A glutamate on one strand of the target, a TRAM domain-containing protein from Sphingomonadaceae, was the focus of hydrogen bonds from the starting antibody Fv. All complexes described here were modeled, and every binding outcome is a prediction rather than a measurement.

Target sequence: MDERLKTLQAQIIADQLAFNQATVGKRTRVLIEKPGRKPGQLVGKSPWLQSVHVYADGARIGDMIDVDIVSAGPNSLAGELTTRKEAA

Starting Fv: VH: QVQLQESGPGLVAPSQSLSITCTVSGFSLTSYNINWVRQPPGKGLEWLGMIGRFGTTFYNSALKSRLSISKDNSKSQVFLKMNSLHTDDTARYYCARNTQAEGLYWGQGTTLTVSS VL: DIVLTQSPASLSASVGETVTITCRASGNNDGALAWYQQKQGKSPQLLVYYAFLLDDGVPSRFSGSGSGTQYSLKINSLQPEDFGSYYCQHHDFFSWTFGGGTKLEIK

The predicted pose of the binder on its target:
């Protein structure tokens, strides 16, 4: 693989990551579209059409739910529901 | 500045329970996830579980029945509990914080020996 | 869960040589693959994340590449401080998986 191609790929991924990282720490509405890979995991879309992965037991496809964004990758986000109690 | 320090009992008998504490500084547990990973002597790394910044827990499915992760945000402490210890649980145990890029920054680890 | 298979399991090379370590994923991991270096007696240290991106302070002689199910870590011009074990790692934000490791011995 050409070293210049690797440099370009790294820059593209870093730019995508930086864009998605700006959402971390914010709460957003997520339209649930499909189940994720694991039981209880769902995938939806933010208002900016970012894919958001979340464990939201009881939510259904088509629901609009509030999600706190806790992590980001270049291609997707991860969220948590803030109504869960934190362990002491 | 960012620091994670594991502390535990060092030596435990088989069938007993383990509690290891990860004390963090330089960041808030409300802003970062904490993972637990172990490494048996001379072997590779095994992920045990994670607790998210809002308290959601996730576990390695092979160990889930014996593990519990909890935390106390006000004390900057995360707790790993493991029941029904075997000699195969002898390992160095690490806690690790996620980076913004979802890599891991690791503590020093603490050694657990399970032996009669 | 994604399974990561590293090769080779061990490798011996001389200072100044270039080496490549590979990591194969059992399914597409969307580039969420990291590489760690662990020197004997020390904690693992992040080298590369999202397949291509070097962590701060990592020498440019390290580079990552790959996509889909095939990933590589390349170390150009090996230095004495590069010996140790190398692990690939995948995550899906909620679960982490490590490869079996590659032990690099410097002659």
């Amino acid at each position: 693989m050409d070293e210049r191609l690797k440099t370009l790929q790294a820059q593209i991924i870093a730019d995508q990551l930086a864009f998605n990282q700006a959402t971390v720490g914010k709460r957003t509405r997520v339209l649930i579209e499909k189940p994720g890979r694991k039981p209880g995991q769902l995938v939806g879309k933010s208002p900016w059409l970012q894919s958001v992965h979340v464990y939201a037991d009881g939510a259904r496809i088509g629901d609009m739910i509030d999600v706190d964004i806790v992590s980001a990758g270049p291609n997707s986000l991860a969220g948590e529901l803030t109504t869960r109690k934190e362990a002491a | 500045q960012v620091q994670l320090q594991e502390s535990g009992p060092g030596l435990v008998a088989p069938s007993q329970s383990l509690s290891i504490t990860c004390t963090v500084s330089g960041f808030s547990l409300t802003s970062y996830n904490i993972n637990w990973v172990r490494q048996p002597p001379g072997k590779g790394l095994e992920w045990l579980g994670m607790i998210g910044r809002f308290g959601t827990t996730f576990y390695n499915s092979a160990l889930k029945s014996r593990l519990s992760i909890s935390k106390d945000n006000s004390k900057s402490q995360v707790f790993l509990k493991m029941n029904s210890l075997h000699t195969d649980d002898t390992a160095r145990y690490y806690c690790a914080r996620n980076t913004q890029a979802e890599g891991l920054y690791w503590g020093q680890g603490t050694t657990l020996t399970v032996s009669s | 869960d994604i399974v990561l298979t590293q090769s080779p399991a061990s490798l011996s090379a001389s200072v100044g040589e270039t080496v490549t370590i590979t990591c194969r994923a059992s399914g597409n991991n969307d580039g969420a693959l990291a590489w760690y270096q662990q020197k004997q007696g020390k904690s693992p240290q992040l080298l590369v994340y999202y397949a291509f991106l070097l962590d701060d302070g990592v020498p440019s002689r390290f580079s990552g590449s790959g996509s889909g199910t095939q990933y590589s870590l390349k170390i150009n011009s090996l230095q004495p401080e590069d010996f140790g074990s190398y692990y690939c790692q995948h995550h899906d934000f909620f679960s982490w998986t490590f490869g079996g490791g590659t032990k690099l011995e410097i002659k």

Numbering is sequential along each chain. HC and LC mark the binder's heavy and light chains, and unprefixed residues belong to the target. Initially, CDR-H2 gathered around that glutamate, Glu80, and nearby Val70. CDR-L3 lay across the strands, CDR-L2 met the helix bearing Ile13 and Leu17, and LC Asp1 and LC Asp92 formed salt bridges with Lys38.

## Design 1: LC Phe94Thr

Predicted engagement of the target waned sharply with LC Phe94Thr. The CDR-L3 phenylalanine had packed against His53, Tyr55 and Ala78, whereas the variant could not be placed reliably. Threonine was probably too small to cover this partly aromatic patch.

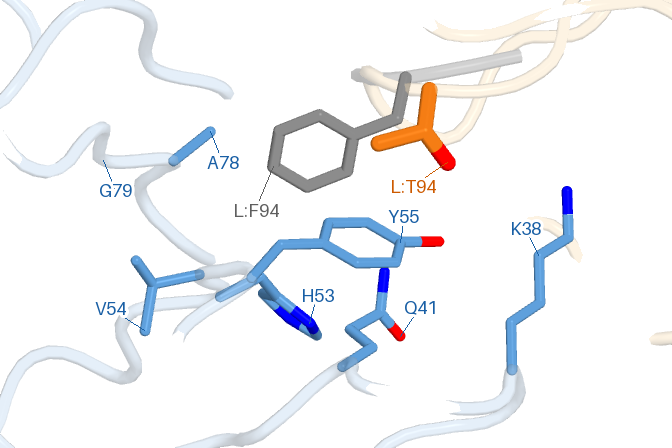
LC Phe94Thr laid onto the earlier pose near His53, Tyr55 and Ala78, with the old side chain gray, the new one orange and target residues blue. Throughout, dashed lines are the polar contacts of just the one model drawn; the text follows the consensus of the predictions, so the two can differ.

## Design 2: LC Tyr50Ile

Relative to the current lead, LC Tyr50Ile greatly lowered predicted affinity. The CDR-L2 tyrosine had spanned Leu17, Gly73 and Pro74, and no dependable pose emerged without it. A short, branched side chain may have been unable to bridge helix and strand.

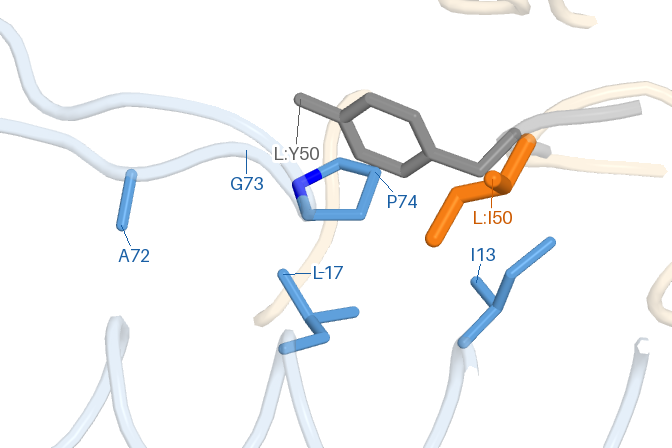
LC Tyr50Ile beside Leu17, Gly73 and Pro74.

## Design 3: HC Arg53Asp

If tested, HC Arg53Asp would be expected to finish far behind the current lead. The CDR-H2 arginine had rested on Val70 and hydrogen-bonded to Glu80 through its backbone. The variant's placement was uncertain, plausibly because aspartate offered little nonpolar surface and brought negative charge near Glu80.

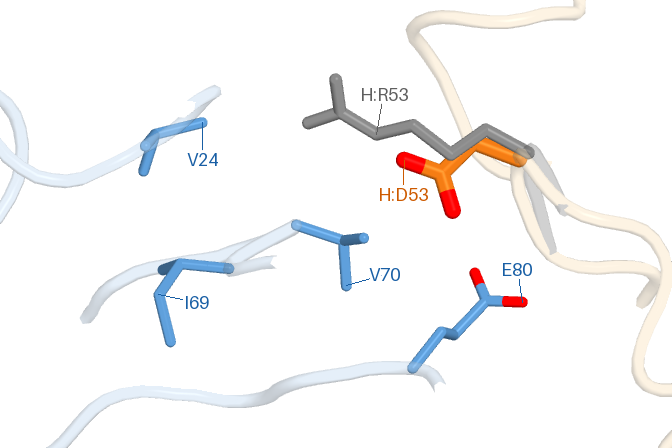
HC Arg53Asp laid onto the earlier pose near Val70 and Glu80.

## Design 4: LC Phe94Leu

LC Phe94Leu was a strongly affinity-reducing edit in the modeled complex. No credible pose replaced the packing on His53, Tyr55 and Ala78. Since leucine fared as poorly as threonine, the patch appeared to need a flat ring as well as hydrophobicity.

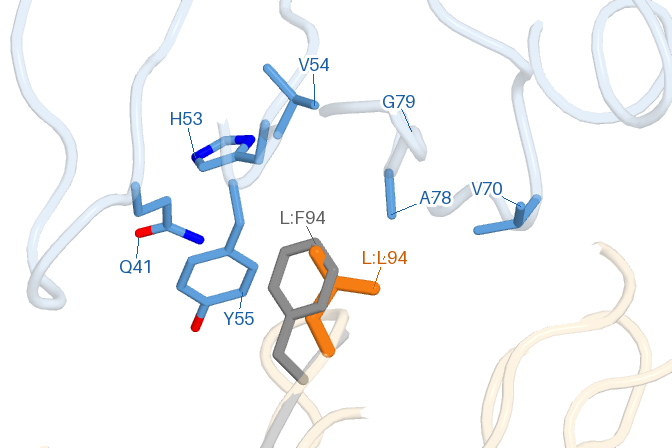
LC Phe94Leu beside His53, Tyr55 and Ala78.

## Design 5: HC Arg53Phe

The binder bearing HC Arg53Phe was predicted to underperform the current lead. Phenylalanine still touched Val70, but the backbone bond to Glu80 disappeared, as did the packing of HC Glu102 on Ser71. The rigid ring may have shifted the loop.

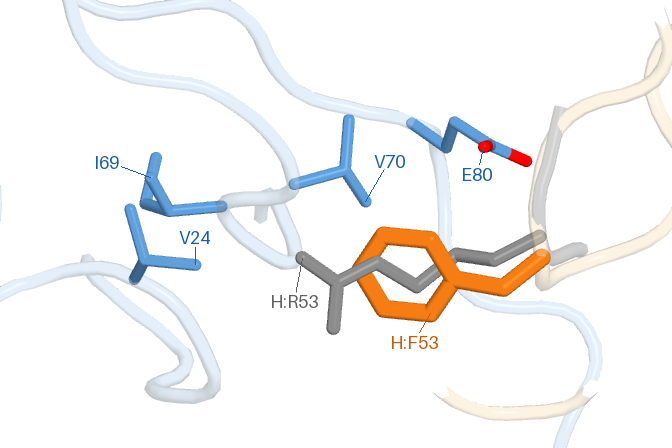
HC Arg53Phe near Val70 and Glu80.

## Design 6: LC Tyr50Leu

LC Tyr50Leu made the modeled binder much less sticky toward the target. Like isoleucine, leucine yielded no reliable pose, suggesting that an aliphatic group could not reproduce the ring's coverage of Leu17, Gly73 and Pro74.

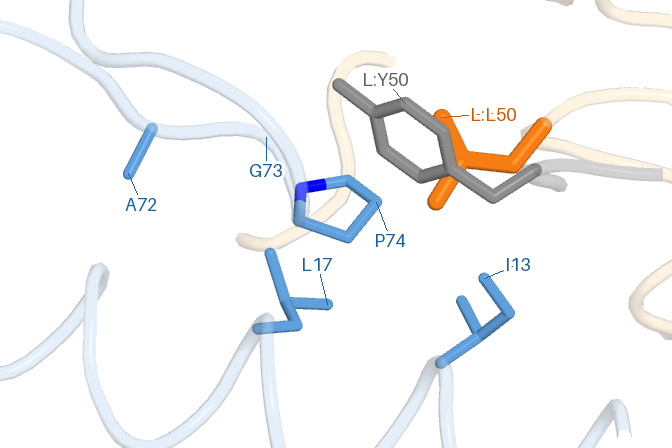
LC Tyr50Leu beside Leu17, Gly73 and Pro74.

## Design 7: HC Arg53Met

Predicted engagement intensified with HC Arg53Met, which was carried forward in the current lead. Methionine preserved the Val70 packing and the backbone bond to Glu80. New hydrogen bonds joined HC Asn33 to the Val70 backbone and the HC Gly55 backbone to Glu80, although LC Phe93 lost touch with Leu77. Both arginine and methionine are long and flexible, but the uncharged chain probably suited the valine better.

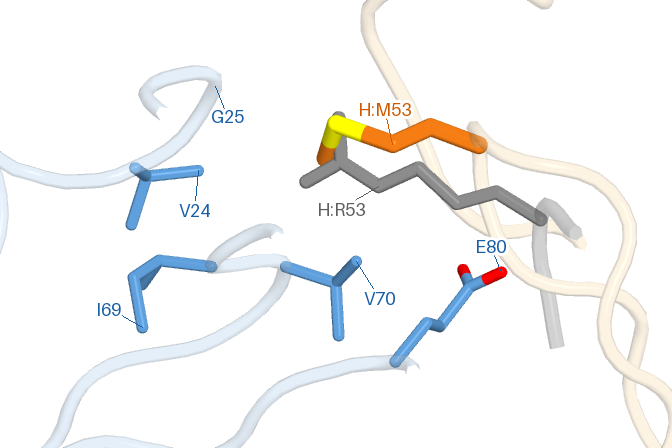
HC Arg53Met near Val70 and Glu80.

## Design 8: LC Phe93His

With the current lead as baseline, LC Phe93His lowered computed affinity. This CDR-L3 phenylalanine had covered Ser71, Ala72, Gly73 and Ala78. Histidine hydrogen-bonded to Ser71 and Ser76 and packed on Ala72, Leu77 and Ala78, while HC Asn33 lost its bond to Ser71. The added polar contacts apparently did not repay the loss of a nonpolar ring.

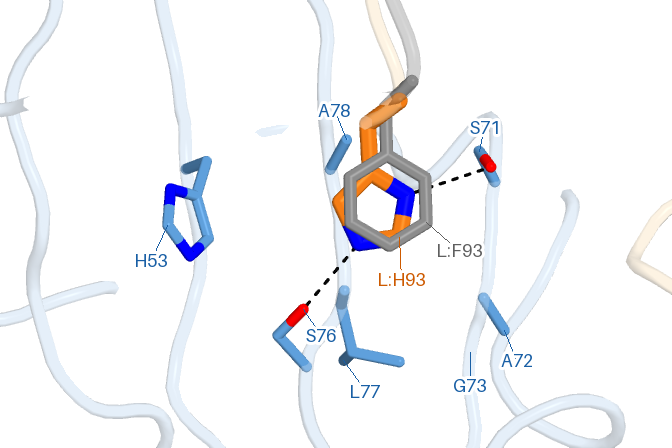
LC Phe93His among Ser71, Ala72, Ser76, Leu77 and Ala78.

## Design 9: HC Thr56Tyr

HC Thr56Tyr was projected to fall well behind the current lead. The CDR-H2 threonine had bonded to Glu80 through both side chain and backbone. Tyrosine packed on Glu80 and Arg84 and bonded to the Leu81 backbone instead, and the backbone bonds from HC Met53 and HC Gly55 to Glu80 also vanished. Its bulk probably disrupted the loop's fit around the glutamate.

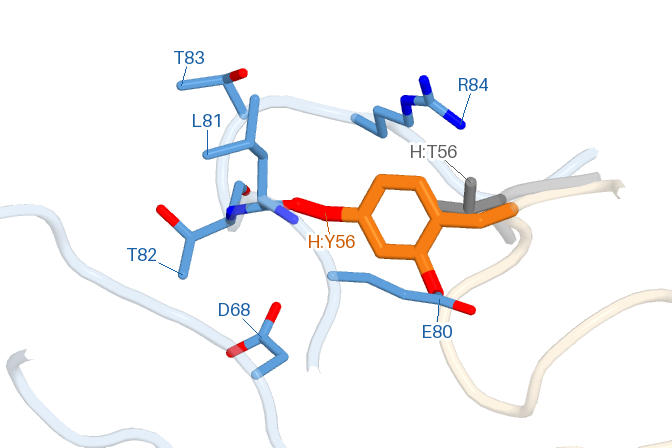
HC Thr56Tyr near Glu80, Leu81 and Arg84.

## Design 10: LC Phe52Leu

LC Phe52Leu was computed to enhance affinity and joined HC Arg53Met in the current lead. In the preceding lead, this CDR-L2 phenylalanine had touched only Ile13, whereas leucine reached Gln9, Ala10 and Ile13, suggesting a closer fit to the helix. The LC Gly64 backbone gained a bond to Lys6, and LC Phe93 regained Leu77. These gains apparently outweighed lost contacts with Gln21, Ser71 and Lys38.

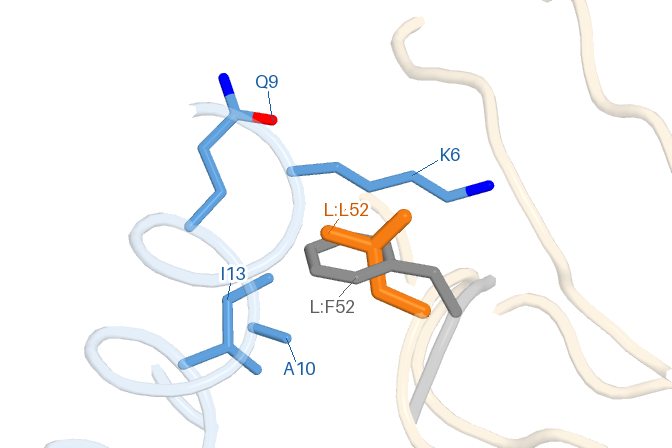
LC Phe52Leu beside Lys6, Gln9, Ala10 and Ile13.

## Design 11: HC Phe58Leu

The HC Phe58Leu binder performed far below the current lead in the predictions. Both side chains packed on Tyr55 from CDR-H2, so the contacts only partly explained so large a drop. Ring-to-ring packing may have mattered, and the bonds from HC Asn33 to Ser71 and from LC Gly64 to Lys6 were also lost.

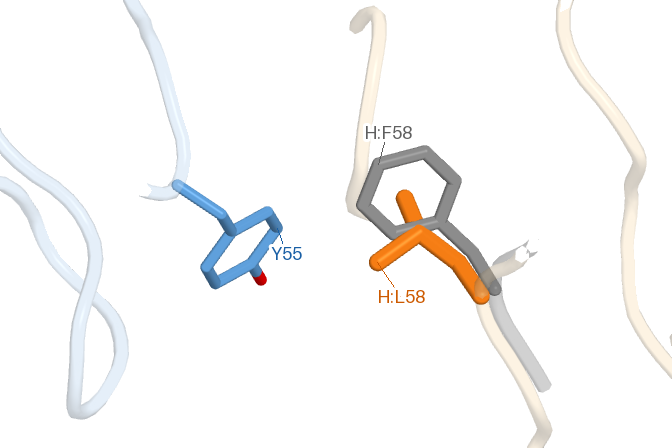
HC Phe58Leu beside Tyr55.

## Design 12: LC Phe93Leu

LC Phe93Leu loosened the binder's predicted hold on the target. Leucine kept Ala72, Ser76, Leu77 and Ala78, but lost Gly73 and traded packing on Ser71 for a backbone bond. The backbone bonds from HC Met53 and HC Phe54 to Glu80 disappeared, suggesting that the ring had helped seat the heavy chain too.

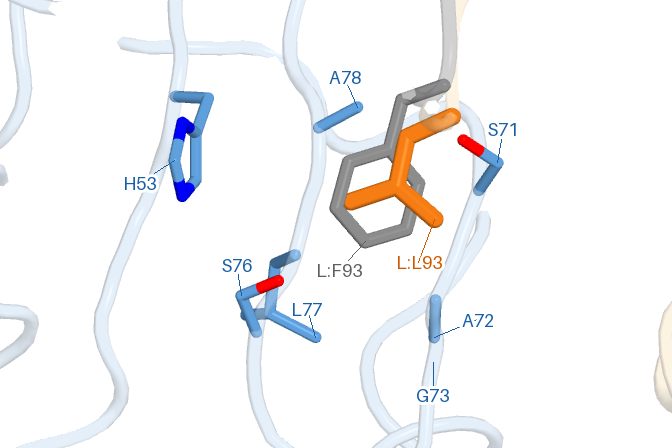
LC Phe93Leu among Ser71, Ala72, Gly73, Ser76, Leu77 and Ala78.

## Design 13: LC Leu52Ala

Modeled engagement waned with LC Leu52Ala. Leucine had packed on Gln9, Ala10 and Ile13, but alanine made no lasting contact, and the LC Gly64 bond to Lys6 was lost. A methyl group seemed too short to reach the helix.

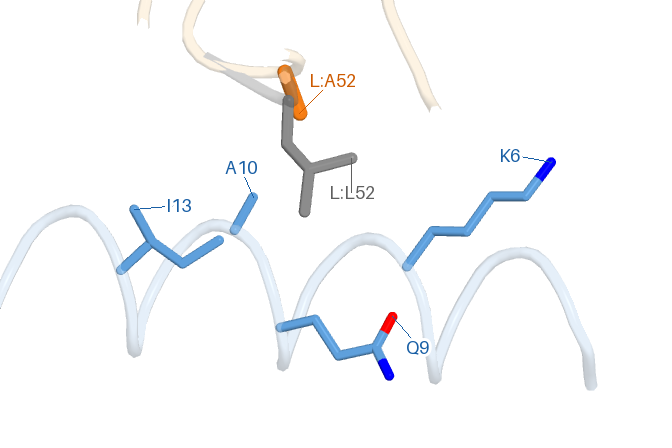
LC Leu52Ala beside Lys6, Gln9, Ala10 and Ile13.

## Design 14: LC Phe93Tyr

Against the current lead, LC Phe93Tyr cut predicted affinity steeply. The ring kept Ser71 and Ala78 but left Ala72, Gly73, Ser76 and Leu77 for Val70 and Glu80. Tyrosine hydrogen-bonded to Glu80, while HC Met53 and HC Phe54 ceased to, so its hydroxyl may have competed with CDR-H2 for the glutamate.

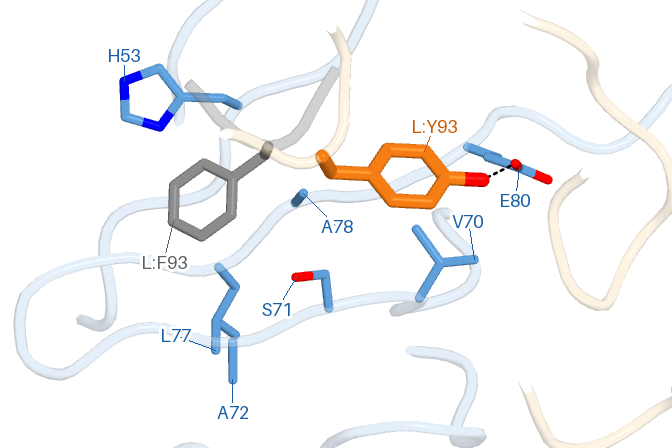
LC Phe93Tyr near Val70, Ser71, Ala78 and Glu80.

## Design 15: LC His90Arg

In a binding test, LC His90Arg would be expected to come out about level with the current lead, which was retained. Neither side chain at this CDR-L3 position contacted the target consistently, and new packing of HC Gln100 on Leu17 brought no clear benefit.

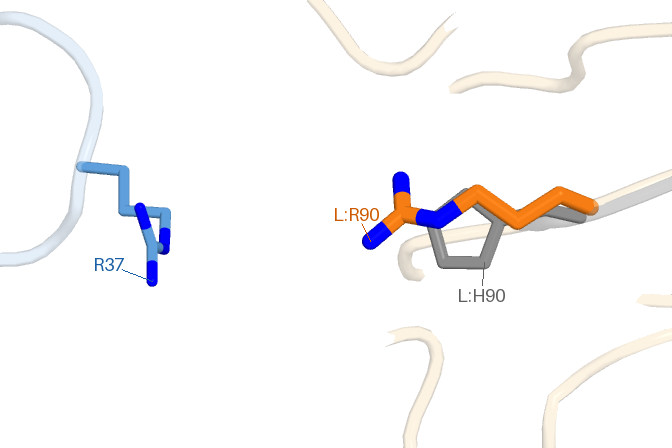
LC His90Arg shown with Arg37.

## Design 16: LC Tyr50Thr

LC Tyr50Thr was predicted to reduce affinity. Threonine kept Pro74 but lost Leu17 and Gly73, and both LC Leu52 and LC Leu53 lost Ile13. New CDR-H3 contacts with Gln21 and Ser71 did not compensate. The result again pointed to a need for the ring, although the contacts left unclear why threonine cost less than isoleucine or leucine had in the starting design.

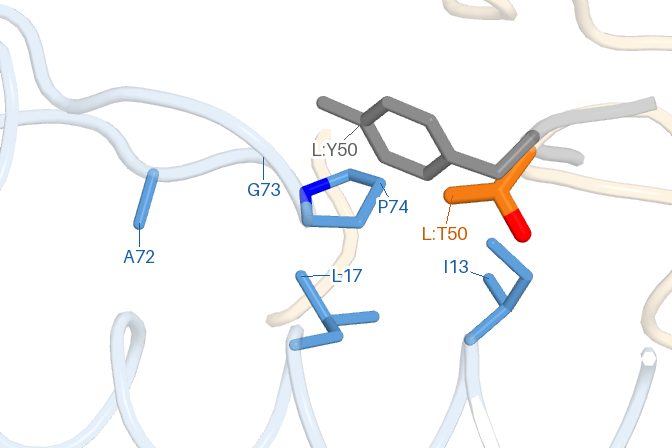
LC Tyr50Thr near Ile13, Leu17, Gly73 and Pro74.

## Design 17: LC Asp30Thr

The binder bearing LC Asp30Thr was predicted to perform much like the current lead, and the edit was not kept. The CDR-L1 aspartate had only grazed Asn75, and threonine made no persistent contact, consistent with a peripheral position.

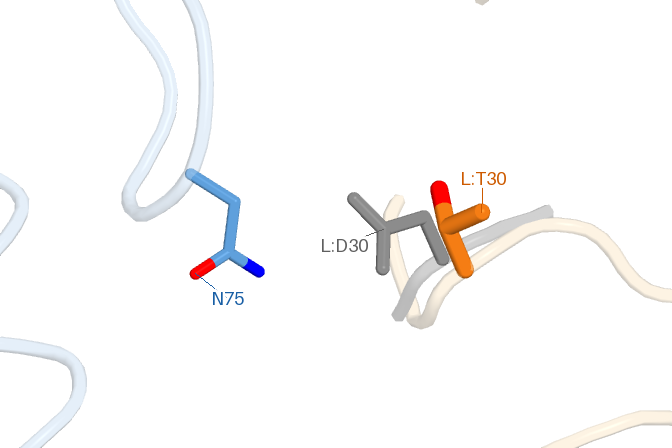
LC Asp30Thr near Asn75.

## What the predictions favored

The best design overall was HC Arg53Met + LC Phe52Leu. It was predicted to bind better than the starting Fv, with moderate confidence in its modeled interface.

Final Fv: VH: QVQLQESGPGLVAPSQSLSITCTVSGFSLTSYNINWVRQPPGKGLEWLGMIGMFGTTFYNSALKSRLSISKDNSKSQVFLKMNSLHTDDTARYYCARNTQAEGLYWGQGTTLTVSS VL: DIVLTQSPASLSASVGETVTITCRASGNNDGALAWYQQKQGKSPQLLVYYALLLDDGVPSRFSGSGSGTQYSLKINSLQPEDFGSYYCQHHDFFSWTFGGGTKLEIK

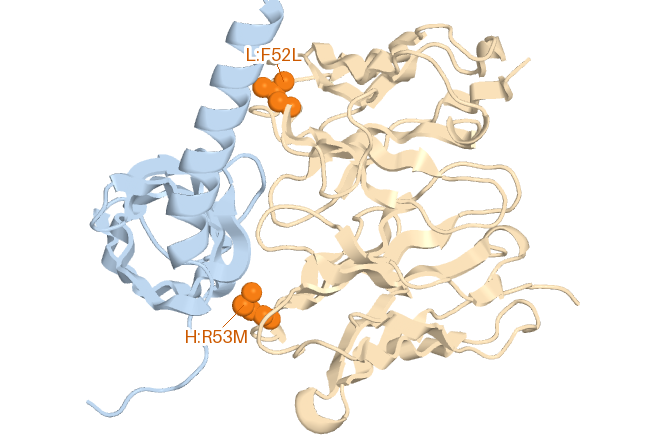
The whole final complex, with the target pale blue, the binder pale orange and the side chains changed by HC Arg53Met + LC Phe52Leu as orange spheres.

The predictions favored aromatic rings at four places: LC Tyr50 across Leu17, Gly73 and Pro74, LC Phe93 over the stretch from Ser71 to Ala78, LC Phe94 on His53 and Tyr55, and HC Phe58 on Tyr55. They also favored a flexible, uncharged methionine at HC 53 against Val70, a compact threonine at HC 56 bonding to Glu80, and a midsized leucine at LC 52 against the helix. The salt bridges to Lys38 persisted but were never probed, while LC 30 and LC 90 tolerated the edits tried.

The models argued against aliphatic or small replacements for those rings, a polar ring at LC 93, an acid or rigid ring at HC 53, and a side chain too short to reach the helix at LC 52. New hydrogen bonds were also a poor trade when they came at the expense of the CDR-H2 network around Glu80.